The target is a bacterial glyoxalase/bleomycin resistance protein/dioxygenase.

Target sequence: MKRFHIALAVANLDDSIADYSRRLGQPPSAIVPGKYAMWRTDLLNFSINETPAQAGQLRHVGFEDDSAAAYSSSVDVNGLEWELFSAAEQDARIVSTYGKAVRSTPL

Starting nanobody, numbered sequentially along the chain: QVQLVESGGGVVQPGRSLRLSCAASGSVSSIIRMGWYRQAPGKQRELVASIIIEHGVTNYADSVKGRFTISRDNSKNTMYLQMNSLKPEDTAVYYCYAEVRQWYGPFSGPNEIYWGQGTQVTVSS

Structure prediction before any mutation:
């Protein structure tokens, strides 16, 4: 496994980018203005989506793993979703979903 | 989108049973959890029971454990709540709910909650 993945819903993307960049010690690896941000550290793939009604909720967890052949997910016994994906697949899906709004280089 | 239609409510005497049904339609393959909440007059809405669709794991409020059973028909998009040994304290409007997978960005997002319109259950002499 390469990185543990955590995804949160947040109320305000820009405020959250400032807060989480300070906590994680680096700027985001990808930003989609008004919608999404993601950080890749050595051990963590941390992402946020601006969905004010769900702010503070854990969206899902999972693993970013370069050996993953395709995106997959499952639901655990507590109703939490677990995803498995490669960094390349995540980058491709960000571009496919958001297109030209992506402002950071892929990792 | 998911639509939920409840049925089976009514007026019964204490100690009797009722069975509630919740039929789901629309994007039903995206449902990850279904369940029941209830709300008595002047009270907050509270969870009664839930079931996770993928593996059938159930959860119950302490006040209904051993008396209520949530289940699902595997061949239909219908969930049931069997309510045995009903008490006056069970009097409430019962709402079916569904937690539905939603996509935000490249992967799943915060799930959406859909509610039925509610069905009245009254337990009285």
């Amino acid at each position: 496994m390469k990185r543990f993945h955590i995804a949160l819903a947040v109320a305000n993307l820009d405020d959250s980018i400032a807060d989480y960049s300070r906590r994680l010690g680096q700027p985001p690896s990808a930003i989609v203005p008004g919608k999404y941000a993601m950080w890749r550290t050595d051990l963590l793939n941390f992402s946020i989506n601006e969905t004010p009604a769900q702010a503070g909720q854990l969206r899902h967890v999972g693993f970013e793993d370069d050996s993953a052949a395709a995106y997959s997910s499952s639901v655990d016994v507590n109703g939490l979703e677990w995803e498995l994906f490669s960094a390349a697949e995540q980058d491709a899906r960000i571009v496919s979903t958001y297109g030209k709004a992506v402002r950071s280089t892929p990792l | 989108q998911v639509q939920l239609v409840e049925s089976g409510g009514g007026v019964v005497q204490p100690g009797r049973s009722l069975r509630l049904s919740c039929a789901a339609s629309g994007s039903v393959s995206s449902i990850i959890r279904m369940g029941w909440y209830r709300q008595a007059p002047g009270k907050q809405r509270e969870l009664v029971a839930s079931i996770i669709i993928e593996h059938g794991v159930t959860n119950y409020a302490d006040s209904v454990k051993g008396r209520f059973t949530i289940s699902r028909d595997n061949s239909k998009n219908t969930m049931y709540l069997q309510m045995n040994s009903l008490k006056p304290e069970d009097t409430a409007v019962y709402y079916c709910y569904a937690e539905v997978r939603q996509w935000y960005g490249p992967f799943s997002g915060p799930n959406e909650i859909y509610w039925g319109q509610g069905t009245q259950v009254t337990v009285s002499s």

Every structure and effect described here is a computer prediction, not a measurement.

## Design 1

What does H55N/Y104D/S108G do to the starting binder, which has no reliable pose to show contacts? It comes out ahead in the prediction and is carried forward. N55 in CDR2 hydrogen-bonds to the backbone of target V75 and D76. In CDR3, D104 forms a salt bridge with target R59, and the G108 backbone bonds to target R59, H60 and E83. No single edit can be credited.

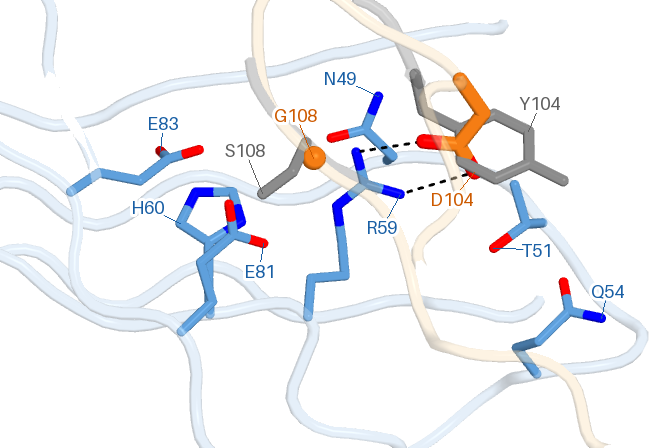
S108G and Y104D near target R59, H60 and E83, with old side chains gray, new ones orange and target residues blue. Each close-up shows one of several predicted models, with close polar atoms joined by dashes; the text counts only contacts that most of the models share.

## Design 2

How does G109Y fare, where the CDR3 glycine only grazes target R59? It ranks lower and is dropped. The model cannot place the binder reliably, perhaps because the loop needs a small or flexible residue here.

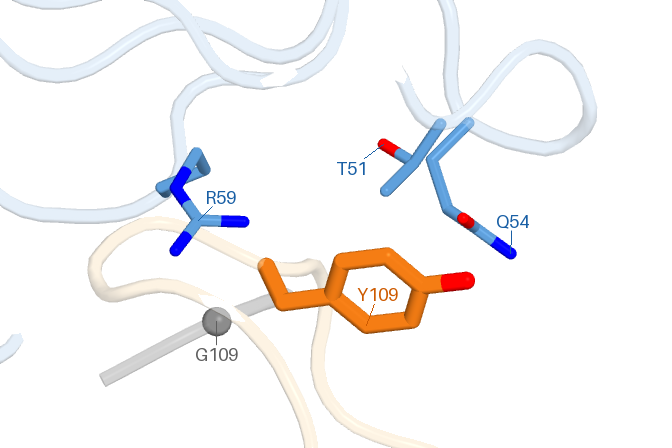
G109Y laid onto the earlier pose, near target T51, Q54 and R59.

## Design 3

What about N111R, at a CDR3 asparagine that brushes target G79? The edit is predicted to be beneficial and is kept. R111 hydrogen-bonds to the G79 backbone, probably helped by its longer reach. Binder P106 and F107 also shift their packing from target Y36 and F85 to T97 and I94.

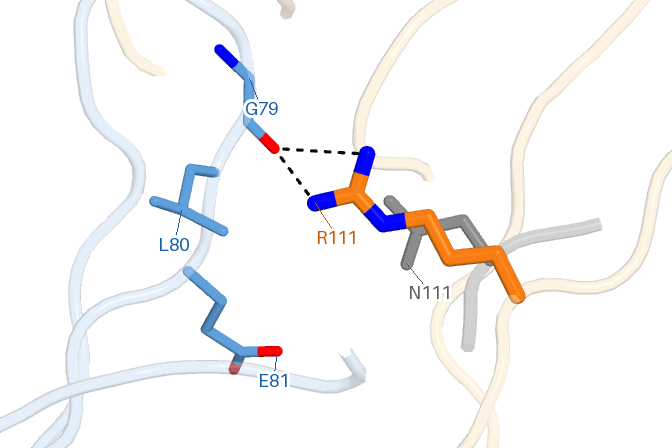
N111R beside target G79, L80 and E81.

## Design 4

In CDR1, R33 hydrogen-bonds to the backbone of target N78, so what follows from R33H? It falls far behind the best design so far. No dependable pose emerges, and histidine may be too short to make that bond.

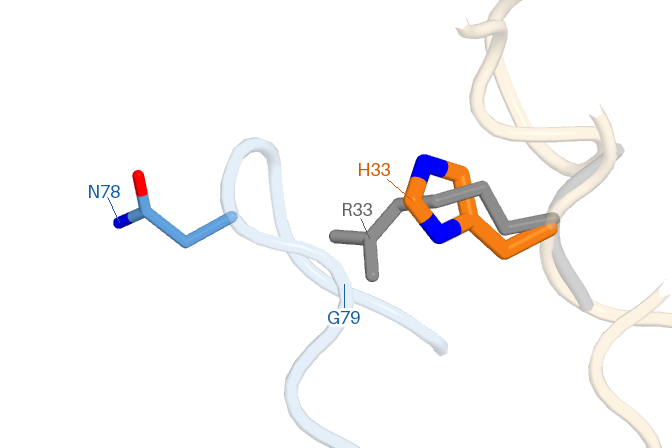
R33H laid onto the earlier pose, near target N78 and G79.

## Design 5

How does R33K/D104E/G108S compare? R33 bonds to target N78, D104 to target N49 and R59, and the G108 backbone to target R59, H60 and E83.

The calculation disfavors the set. E104 keeps the R59 salt bridge without the N49 bond, and S108 adds hydrogen bonds, but K33 makes no lasting contact. Losing the N78 bond is one plausible cause.

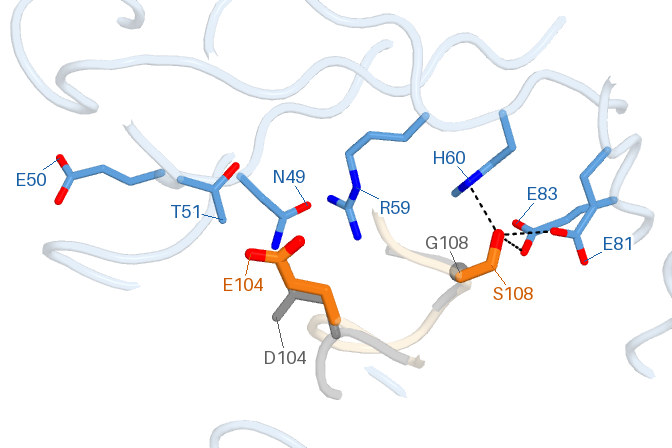
G108S and D104E near target N49, R59, H60, E81 and E83.

## Design 6

What happens with N55T, given that the asparagine bonds to the backbone of target D76? This design ranks lower. T55 only skims target V75, D76 and V77, suggesting that its hydroxyl cannot reach where the amide does.

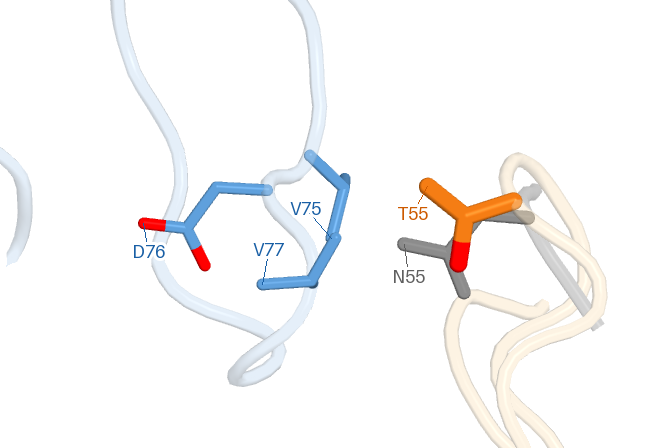
N55T beside target V75, D76 and V77.

## Design 7

What is the effect of I52L/N55Y/G108F? I52 in CDR2 lies against target V77, N78 and G79, N55 bonds to target D76, and G108 makes its backbone bonds.

The combination is predicted to be deleterious. L52 keeps the same partners, Y55 bonds to target V75, and F108 adds packing against target S73 and E81. Binder E54, however, loses hold of target S74 and V75, so the added bulk may displace CDR2.

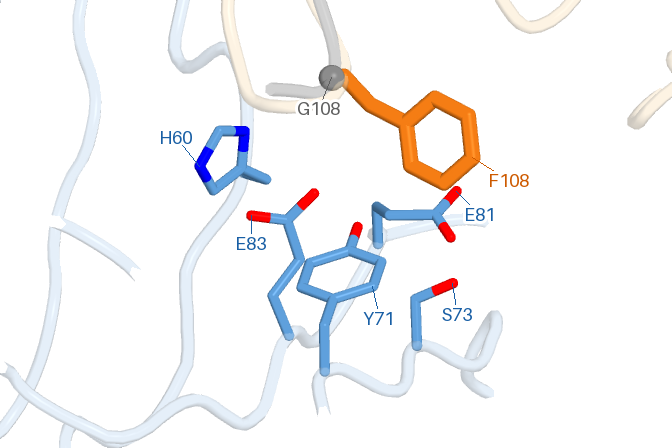
G108F among target H60, Y71, S73, E81 and E83.

## Design 8

What comes of P110G, where the CDR3 proline rests against target Q54? The calculation favors it, making this the best design so far. G110 has only a glancing contact with target R59, but the D104 backbone now bonds to target N49 and Y98, and P106 returns to target Y36. A more flexible loop may settle better.

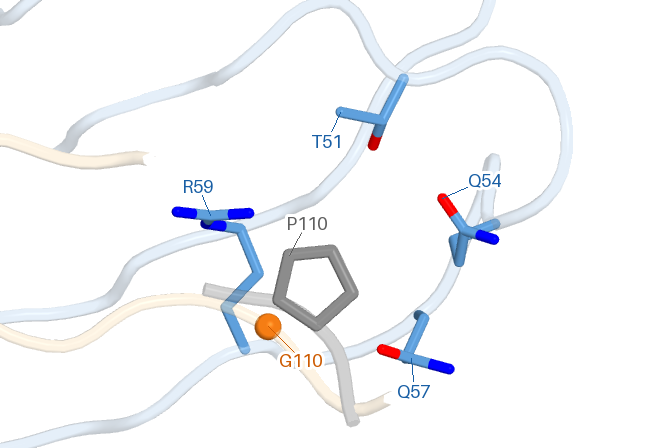
P110G near target T51, Q54, Q57 and R59.

## Design 9

R101 in CDR3 forms a salt bridge with target E81, so how does R101G do? It is predicted to be severely damaging. The binder has no reliable pose, consistent with that charge pair anchoring the loop.

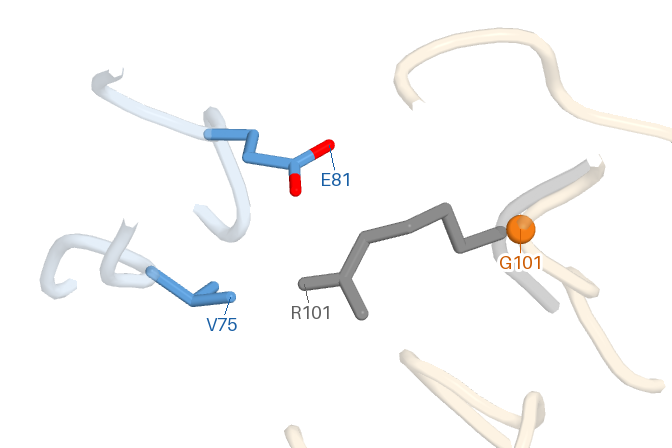
R101G near target V75 and E81.

## Design 10

Where does V57Y/G108L/R111Q land? V57 in CDR2 sits against target V77, the G108 backbone bonds to target E83, and R111 bonds to target G79.

It ranks far lower. All three contacts persist and L108 adds packing, while D104 loses its backbone bonds to target N49 and Y98. Larger residues may shift the loop, though the contacts hardly explain so large a drop.

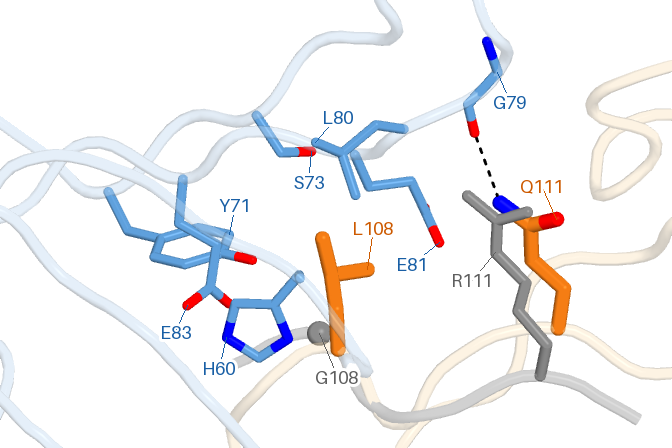
G108L and R111Q near target H60, G79, E81 and E83.

## Design 11

Does Q102M matter, at a CDR3 glutamine with no stable target contact? It is predicted to be neutral and is not adopted. M102 meets target Q54 while D104 loses its bond to target Y98, and the two changes may cancel.

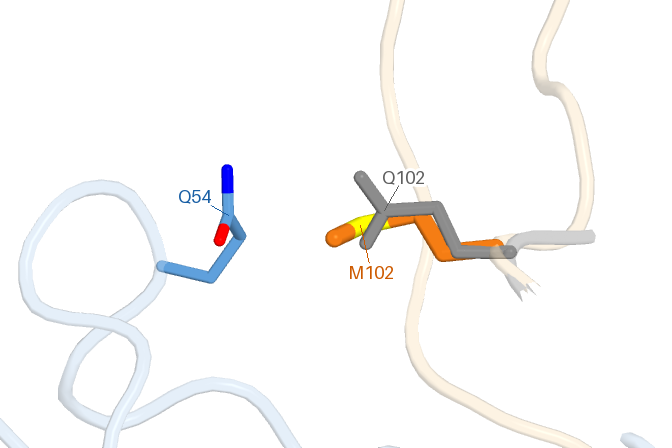
Q102M beside target Q54.

## Design 12

What about S30R/Q102M/W103D, at CDR1 and CDR3 positions that all lack a persistent target contact? This design comes out ahead in the prediction, and all three edits are kept. M102 again meets target Q54 and the G108 backbone regains a bond to target R59, while two other backbone bonds disappear.

Since Q102M alone is neutral, the gain probably involves S30R or W103D. Neither new residue engages the target steadily, so the reason is unclear.

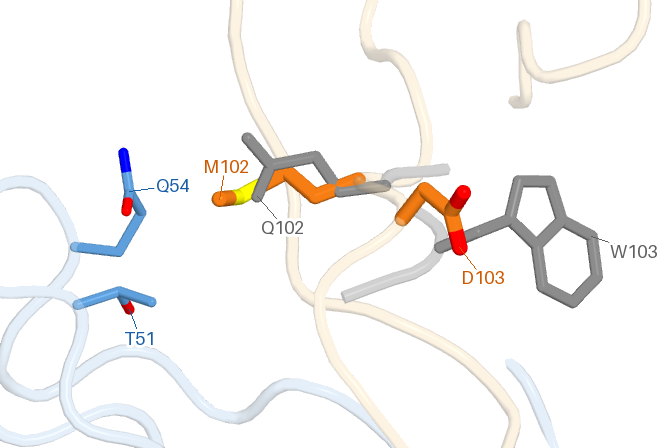
Q102M and W103D near target T51 and Q54.

## Design 13

How does V57I/G105L/P106K fare? V57 touches target V77, and G105 grazes target N49, R59, T97 and Y98. P106 nestles against target Y36, R93, I94 and Y98, with a backbone bond to R93.

The set is strongly disfavored by the calculation, and no dependable pose remains. Crowding at 105 or a charge in the proline's largely hydrophobic site could be responsible, but no edit is isolated.

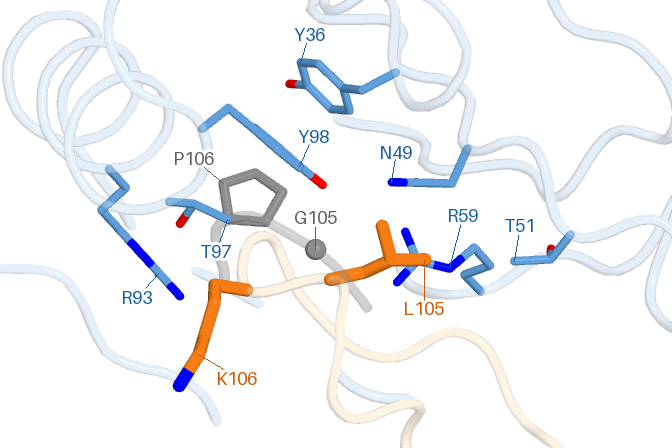
P106K and G105L near target Y36, R93, T97 and Y98.

## Design 14

What does R101A/D104N/G108T do? R101 and D104 form salt bridges with target E81 and R59 respectively, and the G108 backbone bonds to target R59 and E83.

It comes out far behind in the prediction. T108 hydrogen-bonds to target H60 and E83, but both salt bridges vanish. Their loss is the likely cause, in line with R101G.

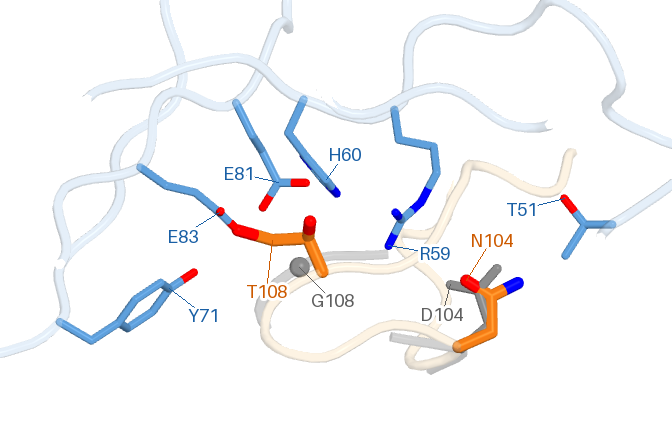
G108T and D104N near target T51, R59, H60 and E83.

## Design 15

How does R33T/E54Q/F107L compare? R33 bonds to target N78, E54 contacts target S74 and V75, and F107 lies among target Y71, F85, E89, Q90 and R93.

The design ranks lower. T33 has no steady partner, and binder Q54 keeps only V75. L107 picks up target H5 but loses E89 and R93, and P106 loses its R93 bond. Any of these losses could contribute.

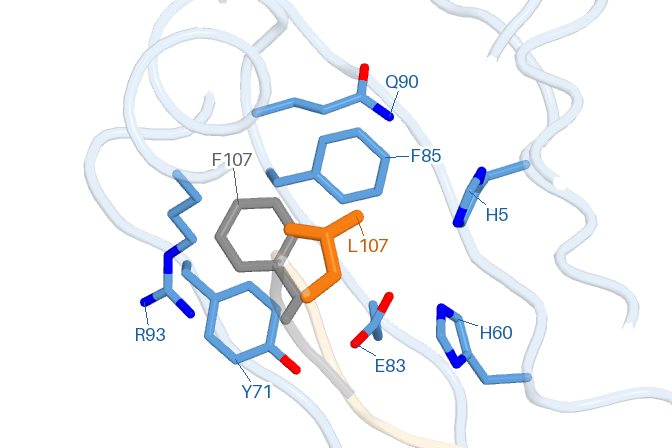
F107L among target H5, Y71, F85, Q90 and R93.

## Design 16

What does R33T do alone, at the arginine that bonds to target N78? It is predicted to be deleterious. T33 again makes no lasting contact, so this edit may account for some or all of the previous drop. Like histidine and lysine, threonine seems unable to reproduce arginine's long-reaching hydrogen bond.

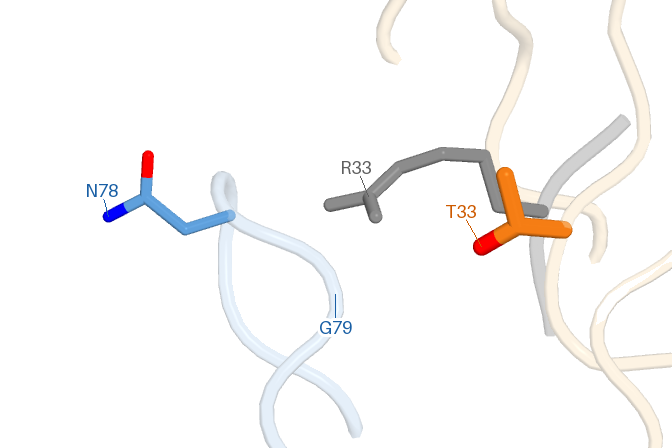
R33T near target N78 and G79.

## What the predictions favor

Design 12 is the best overall, ranking far above the start with a confidently modelled interface. It carries S30R/H55N/Q102M/W103D/Y104D/S108G/P110G/N111R.

Final sequence: QVQLVESGGGVVQPGRSLRLSCAASGSVSRIIRMGWYRQAPGKQRELVASIIIENGVTNYADSVKGRFTISRDNSKNTMYLQMNSLKPEDTAVYYCYAEVRMDDGPFGGGREIYWGQGTQVTVSS

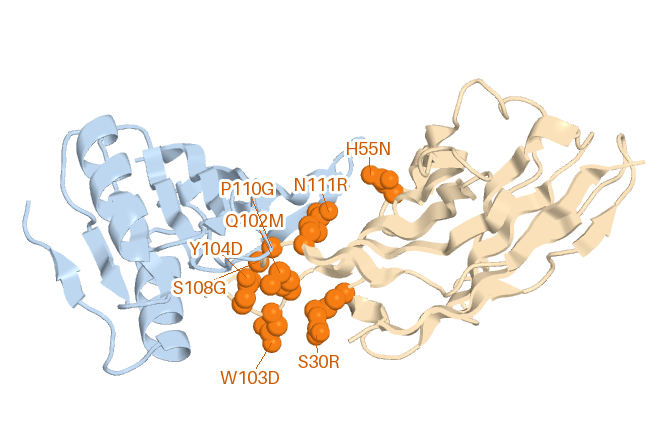
The final complex, with the target pale blue, the binder pale orange and side chains that differ from the start as orange spheres.

The predictions favor hydrogen-bond donors that reach the exposed backbone of target residues 75 to 79: binder R33, N55 and R111, each supported by a single-edit comparison. Hydrophobic I32, I52 and V57 pack along the same stretch.

They also favor complementary charges in CDR3, with R101 facing target E81 and, on less direct evidence, D104 facing target R59. The rings of P106 and F107 sit against the target's helix and nearby aromatic residues, though neither is tested alone.

Glycine is preferred over proline at binder position 110 and over tyrosine at 109. Every design replacing G108 ranks lower, always alongside other edits. The changes to avoid are replacing R33, shortening N55, removing the salt bridges and adding bulk to this glycine-rich stretch, even when that brings extra contacts.